Side-chain swaps in a minibinder against UreE

The target is the urease accessory protein UreE from Acidobacteriota, possibly a single domain of it.

Target sequence: MLPVFKSLPIADRTWREPDLPPTCRAYTRDMITLGWEERLKVRGRRRSDGGVEFGTSLPRGTQLRGGDCLVIDALRLIITVRERPEPVFVLRPLASQEWALLAYHIGNRHLPLMVADDGLVCPEVPGVELLLQQYGIAFVRETRPFTPATAPIDHQH

Starting minibinder: MPSFAEYARGMSLEVLDIALLALEAYMRREARRNGTTDSEDYKSGREAYREVLEARREKERRLAQ

Co-folded model of the target and the binder:
Amino acid sequence: MLPVFKSLPIADRTWREPDLPPTCRAYTRDMITLGWEERLKVRGRRRSDGGVEFGTSLPRGTQLRGGDCLVIDALRLIITVRERPEPVFVLRPLASQEWALLAYHIGNRHLPLMVADDGLVCPEVPGVELLLQQYGIAFVRETRPFTPATAPIDHQH
Amino acid sequence: MPSFAEYARGMSLEVLDIALLALEAYMRREARRNGTTDSEDYKSGREAYREVLEARREKERRLAQ
């Protein structure tokens, strides 16, 4: 029985599905759909897709990924992270050196970048479209999940 | 316009690591597209990878001093 007081239940670590403790087998399942910026935050008040209020207090440097599980024993609840598809620019330069050079220009400006098998991917955040236009870089707009490379400048450390 | 080698020498270790990831993805894509690692596009990716890796090793040595 949870107390009547207004304490916020906290998830303080993540799990991958195969690693979940057997004691969680009977827990209720819920989801939380998060954009890439929300997945970088290690602390904060959250609301699940099912409407459950909870908090996170994850280890510094955590980046939530799709399929990560947040376990809240006090609520007997497992919340699975889903990555919200978001507006992105997809860059598909032809030459090998252009791939590295684009990573340089974007990374040097501390802008987020994902390296995917089909191209270099940047979210639609302020400054990215202008940069691409300034350098005459061809891009396609898509909607897809985005996870910046582990070296973006501002992890919550 | 600076050469690719000049750009690589100007990159931070963090950016050099991102560039290596990008070149690995490029090489995987070219191998898949062509069904071989003997294409000129794949070899171009491997050469660029070597240049970035050398720049990274040089910068790492410099920062260790």

Nothing here was measured at the bench: all structures and outcomes are computed predictions.

Round 1 changed binder Phe4 to Tyr and Arg28 to Ser. Predicted binding was weaker than for the starting design, which remained the baseline, the best design so far. Phe4, in the binder's first helix, had rested against target Gln97 and Ala100, while Arg28, in the second, had formed a salt bridge with target Asp117. The variant could not be placed reliably on the target. Serine cannot make that bridge and tyrosine brings a polar hydroxyl, so either swap might have been responsible.

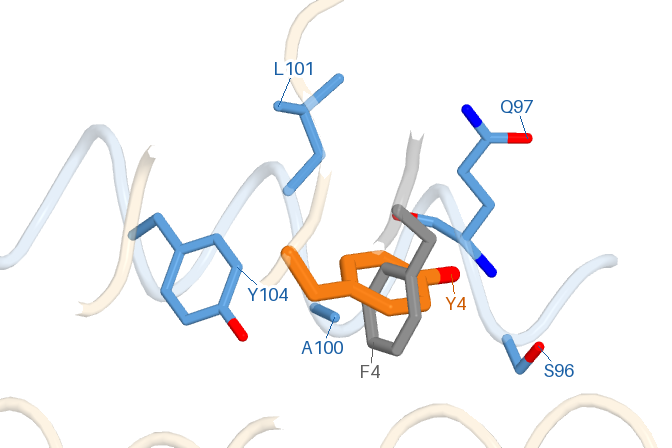
Binder Phe4 to Tyr near target Gln97, Ala100 and Leu101, with the old side chain gray, the new one orange and target residues blue. Throughout, dashed lines are the polar contacts of just the one model drawn; only those that persist from model to model count as bonds in the text.

In round 2, binder Leu21 to Asp and Glu51 to Ala were predicted to impair binding and were dropped. Leu21 had only grazed target Val115, and Glu51, in the third helix, had only grazed target Gln97. The variant's position was too uncertain to read new contacts, though a charge beside a hydrophobic valine is a plausible cost.

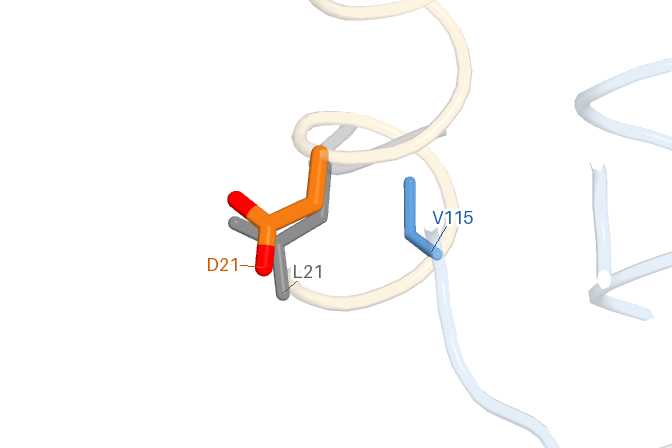
Binder Leu21 to Asp beside target Val115.

Round 3 changed binder Gly10 to Glu and Glu14 to Asp. Computed binding stayed about level, and the baseline stood. Gly10 had brushed target Tyr104, but Glu10 found no lasting partner. Glu14 had leaned on target Ala151, whereas the shorter Asp14 only skimmed Ala151 and His155. Binder Ala22 also lost its contact with target Val115. These contacts appeared to contribute little.

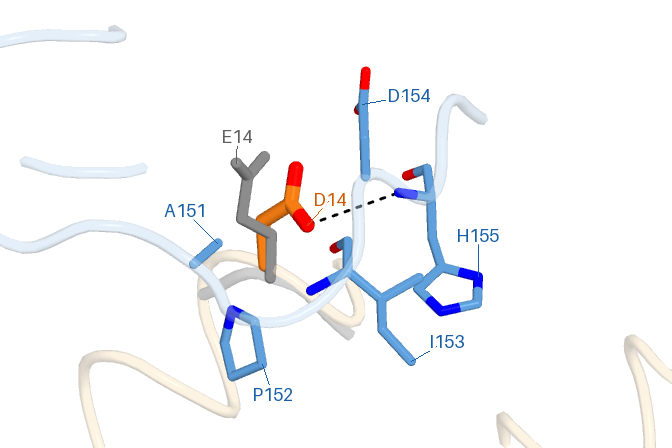
Binder Glu14 to Asp near target Ala151 and His155.

With binder Tyr26 to Gln and Ala48 to Gln in round 4, predicted binding was much weaker, and both swaps were discarded. Tyr26, in the second helix, had lain against target Ala95, Ser96 and Trp99, and Ala48, in the third, had lightly touched Ser96 and Gln97. No dependable complex emerged. Glutamine may have been a poor substitute for a broad ring beside the tryptophan, or too large for position 48.

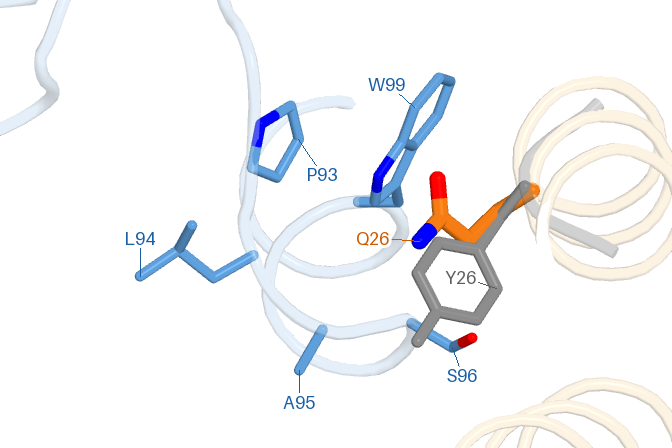
Binder Tyr26 to Gln near target Ala95, Ser96 and Trp99.

Round 5 tried binder Tyr26 to Phe and Arg29 to His. Computed binding went down, and the starting design was retained. Both original side chains had contacted target Trp99, and the variant had no well-defined placement. Phenylalanine preserves the ring at position 26, while histidine lacks the long, flexible chain that arginine can lay along a tryptophan, so the second swap was the larger chemical change.

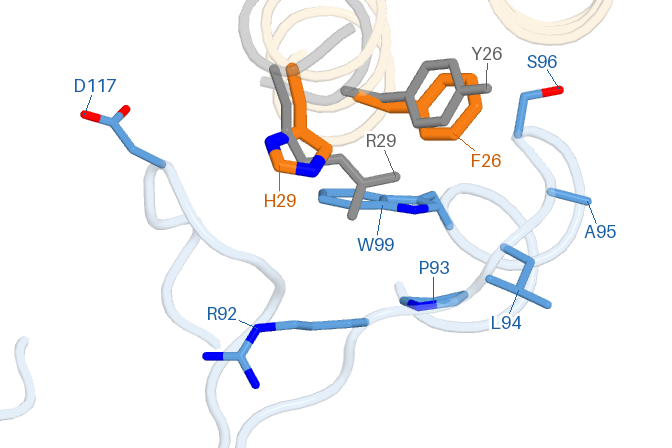
Binder Tyr26 to Phe and Arg29 to His near target Arg92, Ser96, Trp99 and Asp117.

Round 6 paired binder Ile18 to Leu with Tyr26 to Phe. The modelled interface improved greatly, and this design became the baseline. Ile18, in the second helix, had made only glancing contact with target Ala103, Leu113 and Val115; Leu18 settled firmly against Ala103 and Leu113. Phe26 kept the tyrosine's partners, Ala95, Ser96 and Trp99, while binder Ala22 lost contact with target Val115. Leucine branches farther from the backbone than isoleucine and may have fitted this hydrophobic patch better, although neither swap was tested alone. The result also suggested that phenylalanine was not in itself the problem in round 5.

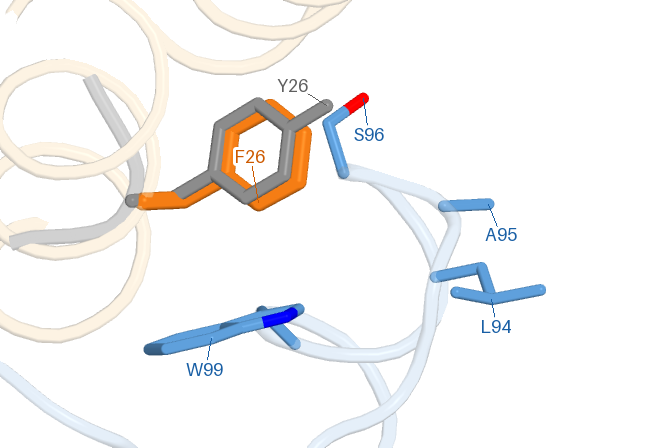
Binder Tyr26 to Phe near target Ala95, Ser96 and Trp99.

In round 7, binder Tyr7 to Met and Glu14 to Tyr gave weaker predicted binding and were not kept. Met7, in the first helix, retained the contacts with target Leu101 and Tyr104. Glu14 had been just within reach of target Ala151 and Pro152, and Tyr14 spread over Gly107, Thr150 and Ala151. The contacts did not explain the decline, a reminder that touching more of the target need not help.

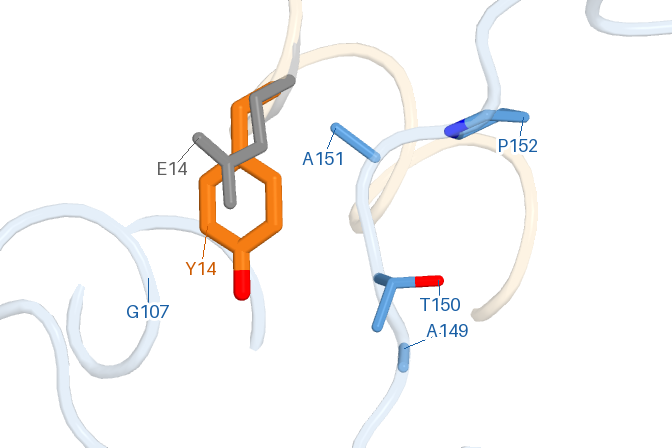
Binder Glu14 to Tyr near target Gly107, Thr150 and Ala151.

Round 8 changed binder Glu14 to Asp and Arg32 to Leu, leaving computed binding essentially unchanged and the baseline in place. Glu14 gave up its faint contact with target Ala151 and Pro152. Arg32, at the far end of the second helix, had bridged to target Asp117 in the starting design but only brushed it in this baseline, and Leu32 did not engage the target. Both positions looked peripheral.

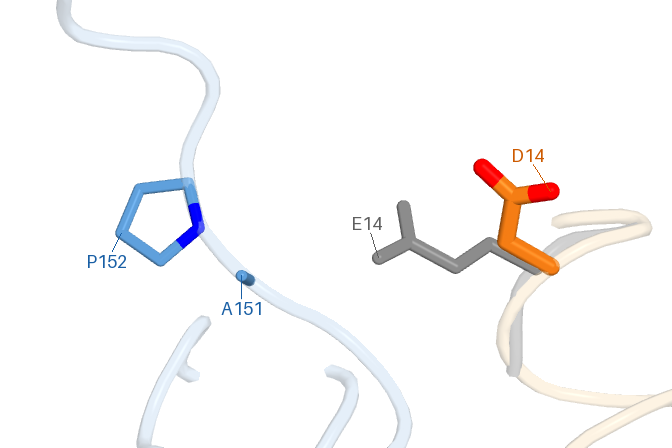
Binder Glu14 to Asp near target Ala151 and Pro152.

Binder Asp41 to Asn and Ala48 to Pro, both in the third helix, were predicted to improve binding in round 9 and were carried forward. Position 41 had no persistent target contact before or after. Ala48 had skimmed target Ser96 and Gln97, and Pro48 sat snugly against Gln97. Proline often disrupts helices, but its compact ring may have suited this spot. The gain came even though binder Arg28 lost its salt bridge with target Asp117 and binder Arg29 ended up near the similarly charged target Arg92.

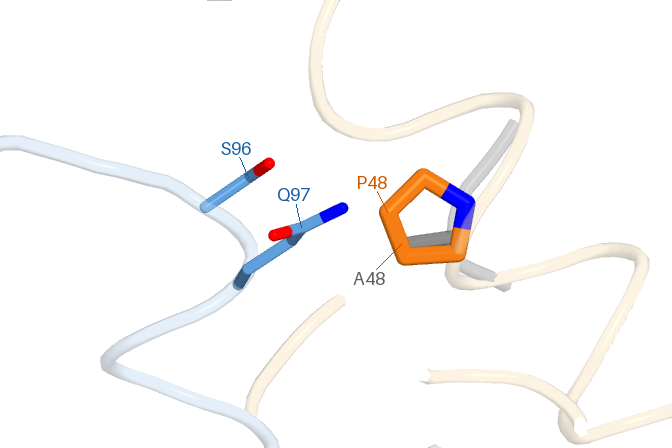
Binder Ala48 to Pro near target Ser96 and Gln97.

Round 10 combined binder Ala25 to Ile with a reversal, Asn41 to Asp. The modelled interface deteriorated, so the baseline held. Ala25, in the second helix, had lightly touched target Trp99, Val115 and Ala116, and Ile25 pressed against Trp99 and Val115. Position 41 remained clear of the target. Binder Arg32 gained a salt bridge with target Asp117, and binder Arg29 moved away from both target Arg92 and Asp118. Most of this looked favorable, so the contacts offered no clear explanation. Isoleucine may have been too bulky, or the restored charge may have acted indirectly.

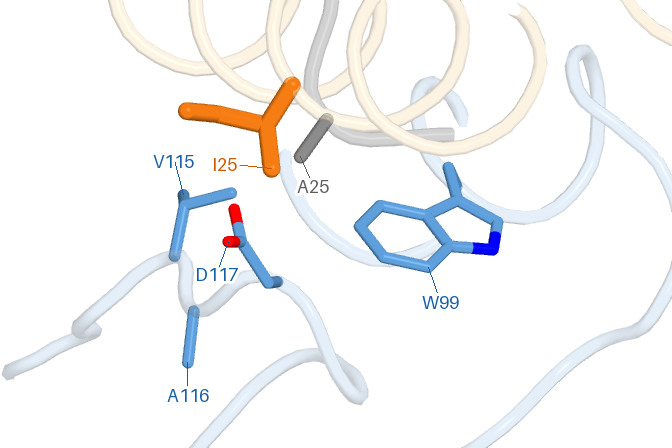
Binder Ala25 to Ile near target Trp99, Val115 and Ala116.

Round 11 changed binder Phe26 to Tyr and Ser44 to Tyr. Computed binding fell sharply, and neither swap was kept. Tyr26 held on to target Ser96 and Trp99 but lost Ala95. Ser44, in the third helix, had hydrogen-bonded to target Ser96 through both its backbone and its side chain; Tyr44 kept only the backbone bond. Binder Arg29 left the vicinity of target Arg92. A large ring probably fitted poorly where serine had approached so closely, though the returning hydroxyl at position 26 could have shared the blame.

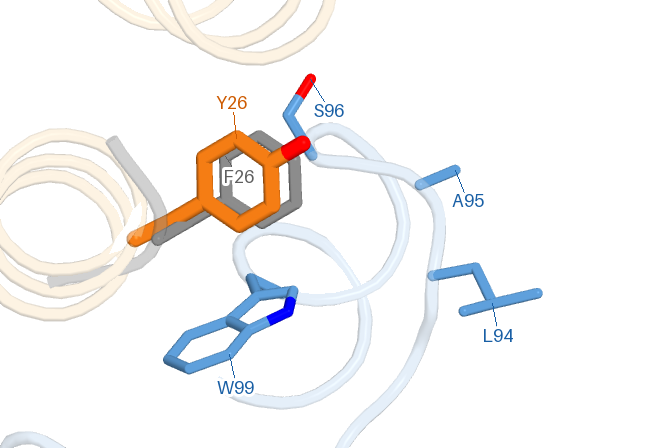
Binder Phe26 to Tyr near target Ala95, Ser96 and Trp99.

With binder Tyr7 to Ile and Val15 to Ile in round 12, predicted binding was stronger, and the variant became the baseline. The partners were unchanged: target Leu101 and Tyr104 for position 7, and Tyr104 and Gly107 for position 15, in the second helix. Binder Phe26 lost its contact with target Ala95. The two isoleucines may have fitted more closely around Tyr104, with the extra carbon at position 15 using space left by the target's glycine, but their contributions could not be separated.

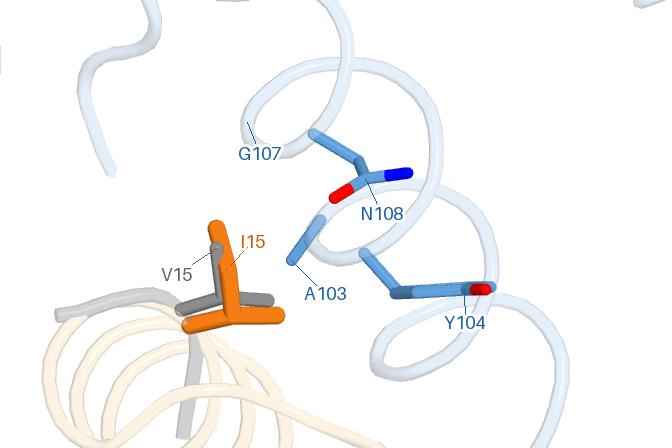
Binder Val15 to Ile near target Tyr104 and Gly107.

Round 13, binder Ala19 to Ser and Arg56 to Tyr, was predicted to impair binding and left the baseline as it was. Ser19, in the second helix, kept alanine's contact with target Ala100 and added a hydrogen bond to that residue's backbone. Arg56, in the third helix, had not engaged the target, while Tyr56 grazed target Pro152, Ile153 and His155. Binder Phe26 regained target Ala95. The new hydrogen bond may not have repaid the cost of taking a hydroxyl out of water, and serine also favors helices less than alanine does.

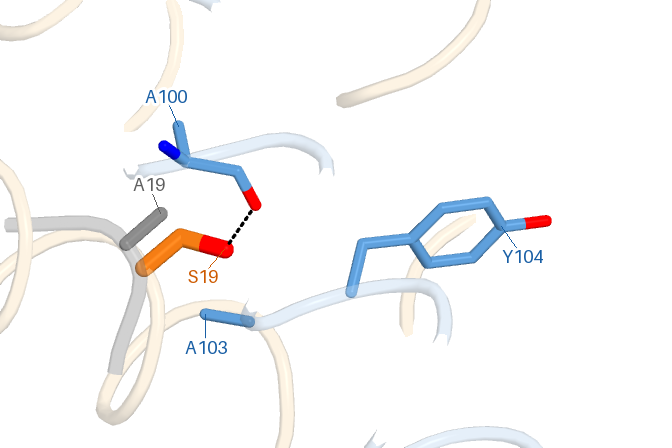
Binder Ala19 to Ser near target Ala100, Ala103 and Tyr104.

Round 14 changed binder Ala22 to Phe and Ala25 to Phe. Predicted binding was far weaker, and the swaps were discarded. Ala22 had sat against target Trp99, with Ala25 one helical turn along, skimming Trp99, Val115, Ala116 and Asp117. The variant could not be positioned with any certainty. Two large rings probably overfilled a space suited to methyl groups, in keeping with the decline when Ile25 was tried.

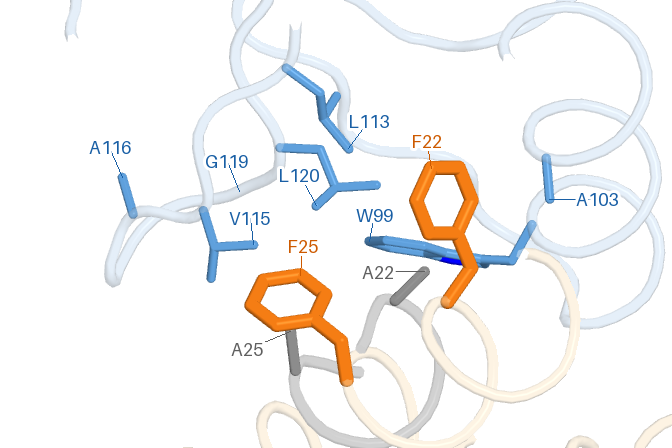
Binder Ala22 to Phe and Ala25 to Phe near target Trp99, Leu113, Val115 and Ala116.

In round 15, binder Phe26 to Gln and Arg56 to Glu sent computed binding steeply down and were dropped. Phe26 had rested on target Ser96 and Trp99, Arg56 had no regular partner on the target, and the variant yielded no trustworthy complex. Both designs with Gln26 had now fared badly, which pointed to the loss of the ring, although each carried another swap.

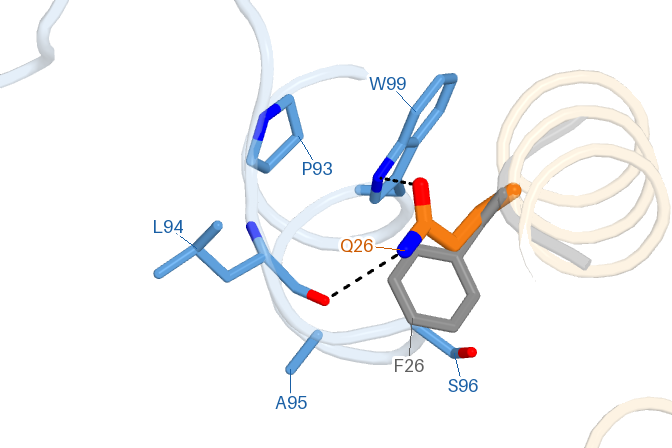
Binder Phe26 to Gln near target Ser96 and Trp99.

Round 16 tried binder Ile15 to Lys and Arg28 to Leu. The modelled interface deteriorated severely, and the baseline stayed. Ile15 had nestled against target Tyr104 and Gly107, whereas Arg28 had only faint contact with target Asp117. The variant's placement was unresolved. A charge at a close hydrophobic contact seemed the likelier cause, but replacing Arg28 had also accompanied a decline in round 1.

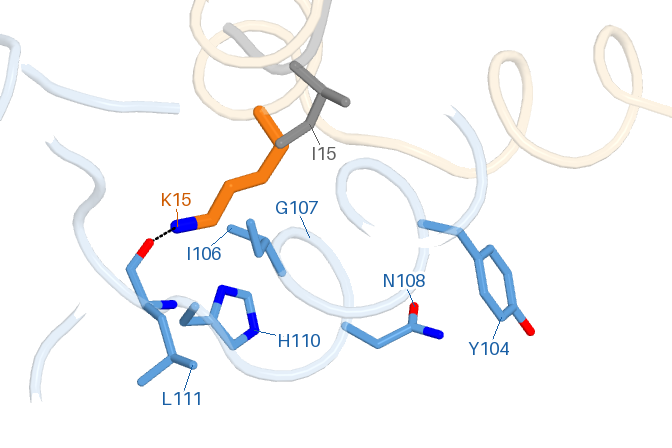
Binder Ile15 to Lys near target Tyr104, Gly107 and Asn108.

Round 17 changed binder Ile7 to Val and Phe26 to Met. Predicted binding was weaker, and the baseline was retained. The shorter Val7 still reached target Tyr104 but no longer Leu101. Met26 kept target Ser96 and Trp99, while binder Leu23 lost Ser96. Both swaps preserved hydrophobic character, so the loss probably came from reduced reach or a poorer match in shape.

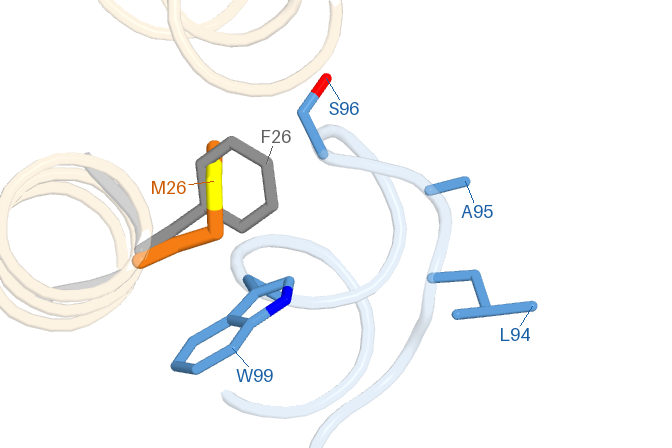
Binder Phe26 to Met near target Ser96 and Trp99.

The best design overall came from round 12. It carried Tyr7 to Ile, Val15 to Ile, Ile18 to Leu, Tyr26 to Phe, Asp41 to Asn and Ala48 to Pro. Its predicted binding was far stronger than that of the starting design, and its interface was modelled with confidence.

Final minibinder: MPSFAEIARGMSLEILDLALLALEAFMRREARRNGTTDSENYKSGREPYREVLEARREKERRLAQ

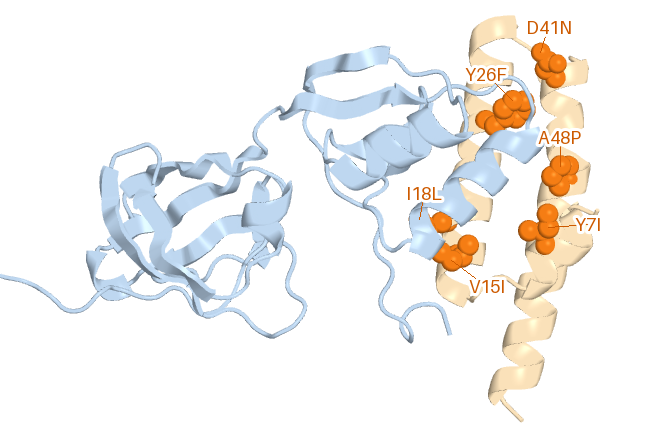
The whole final complex, with the target pale blue, the binder pale orange and side chains that differ from the start as orange spheres.

The predictions favored a largely hydrophobic binder face along the target helix from Ser96 to Asn108. Binder Phe4, Ile7, Met11 and Ile15 covered target Gln97, Ala100, Leu101, Tyr104 and Gly107, with isoleucine at positions 7 and 15 in the best combination. Binder Leu18 and Leu21 supplied aliphatic contacts to target Ala103, Leu113 and Val115. Around target Ser96, Trp99 and Ala100, the favored arrangement was a phenylalanine ring at binder position 26, leucine at 23 and small alanines at 19, 22 and 25. In the third helix, a small Ser44 kept a backbone hydrogen bond to target Ser96, and Pro48 met target Gln97, accompanied by an uncharged Asn41 away from the interface. Binder Arg29 lay along target Trp99 and Asp118, while positions 10, 14 and 32 seemed more tolerant, and salt bridges to target Asp117 did not track with better outcomes.

Because swaps came in pairs, the warnings are inferences. The predictions argued against charges at binder positions 15 and 21, bulk at 22, 25 and 44, a hydroxyl at 19, a side chain too short to reach target Leu101 from position 7, and loss of the ring at 26.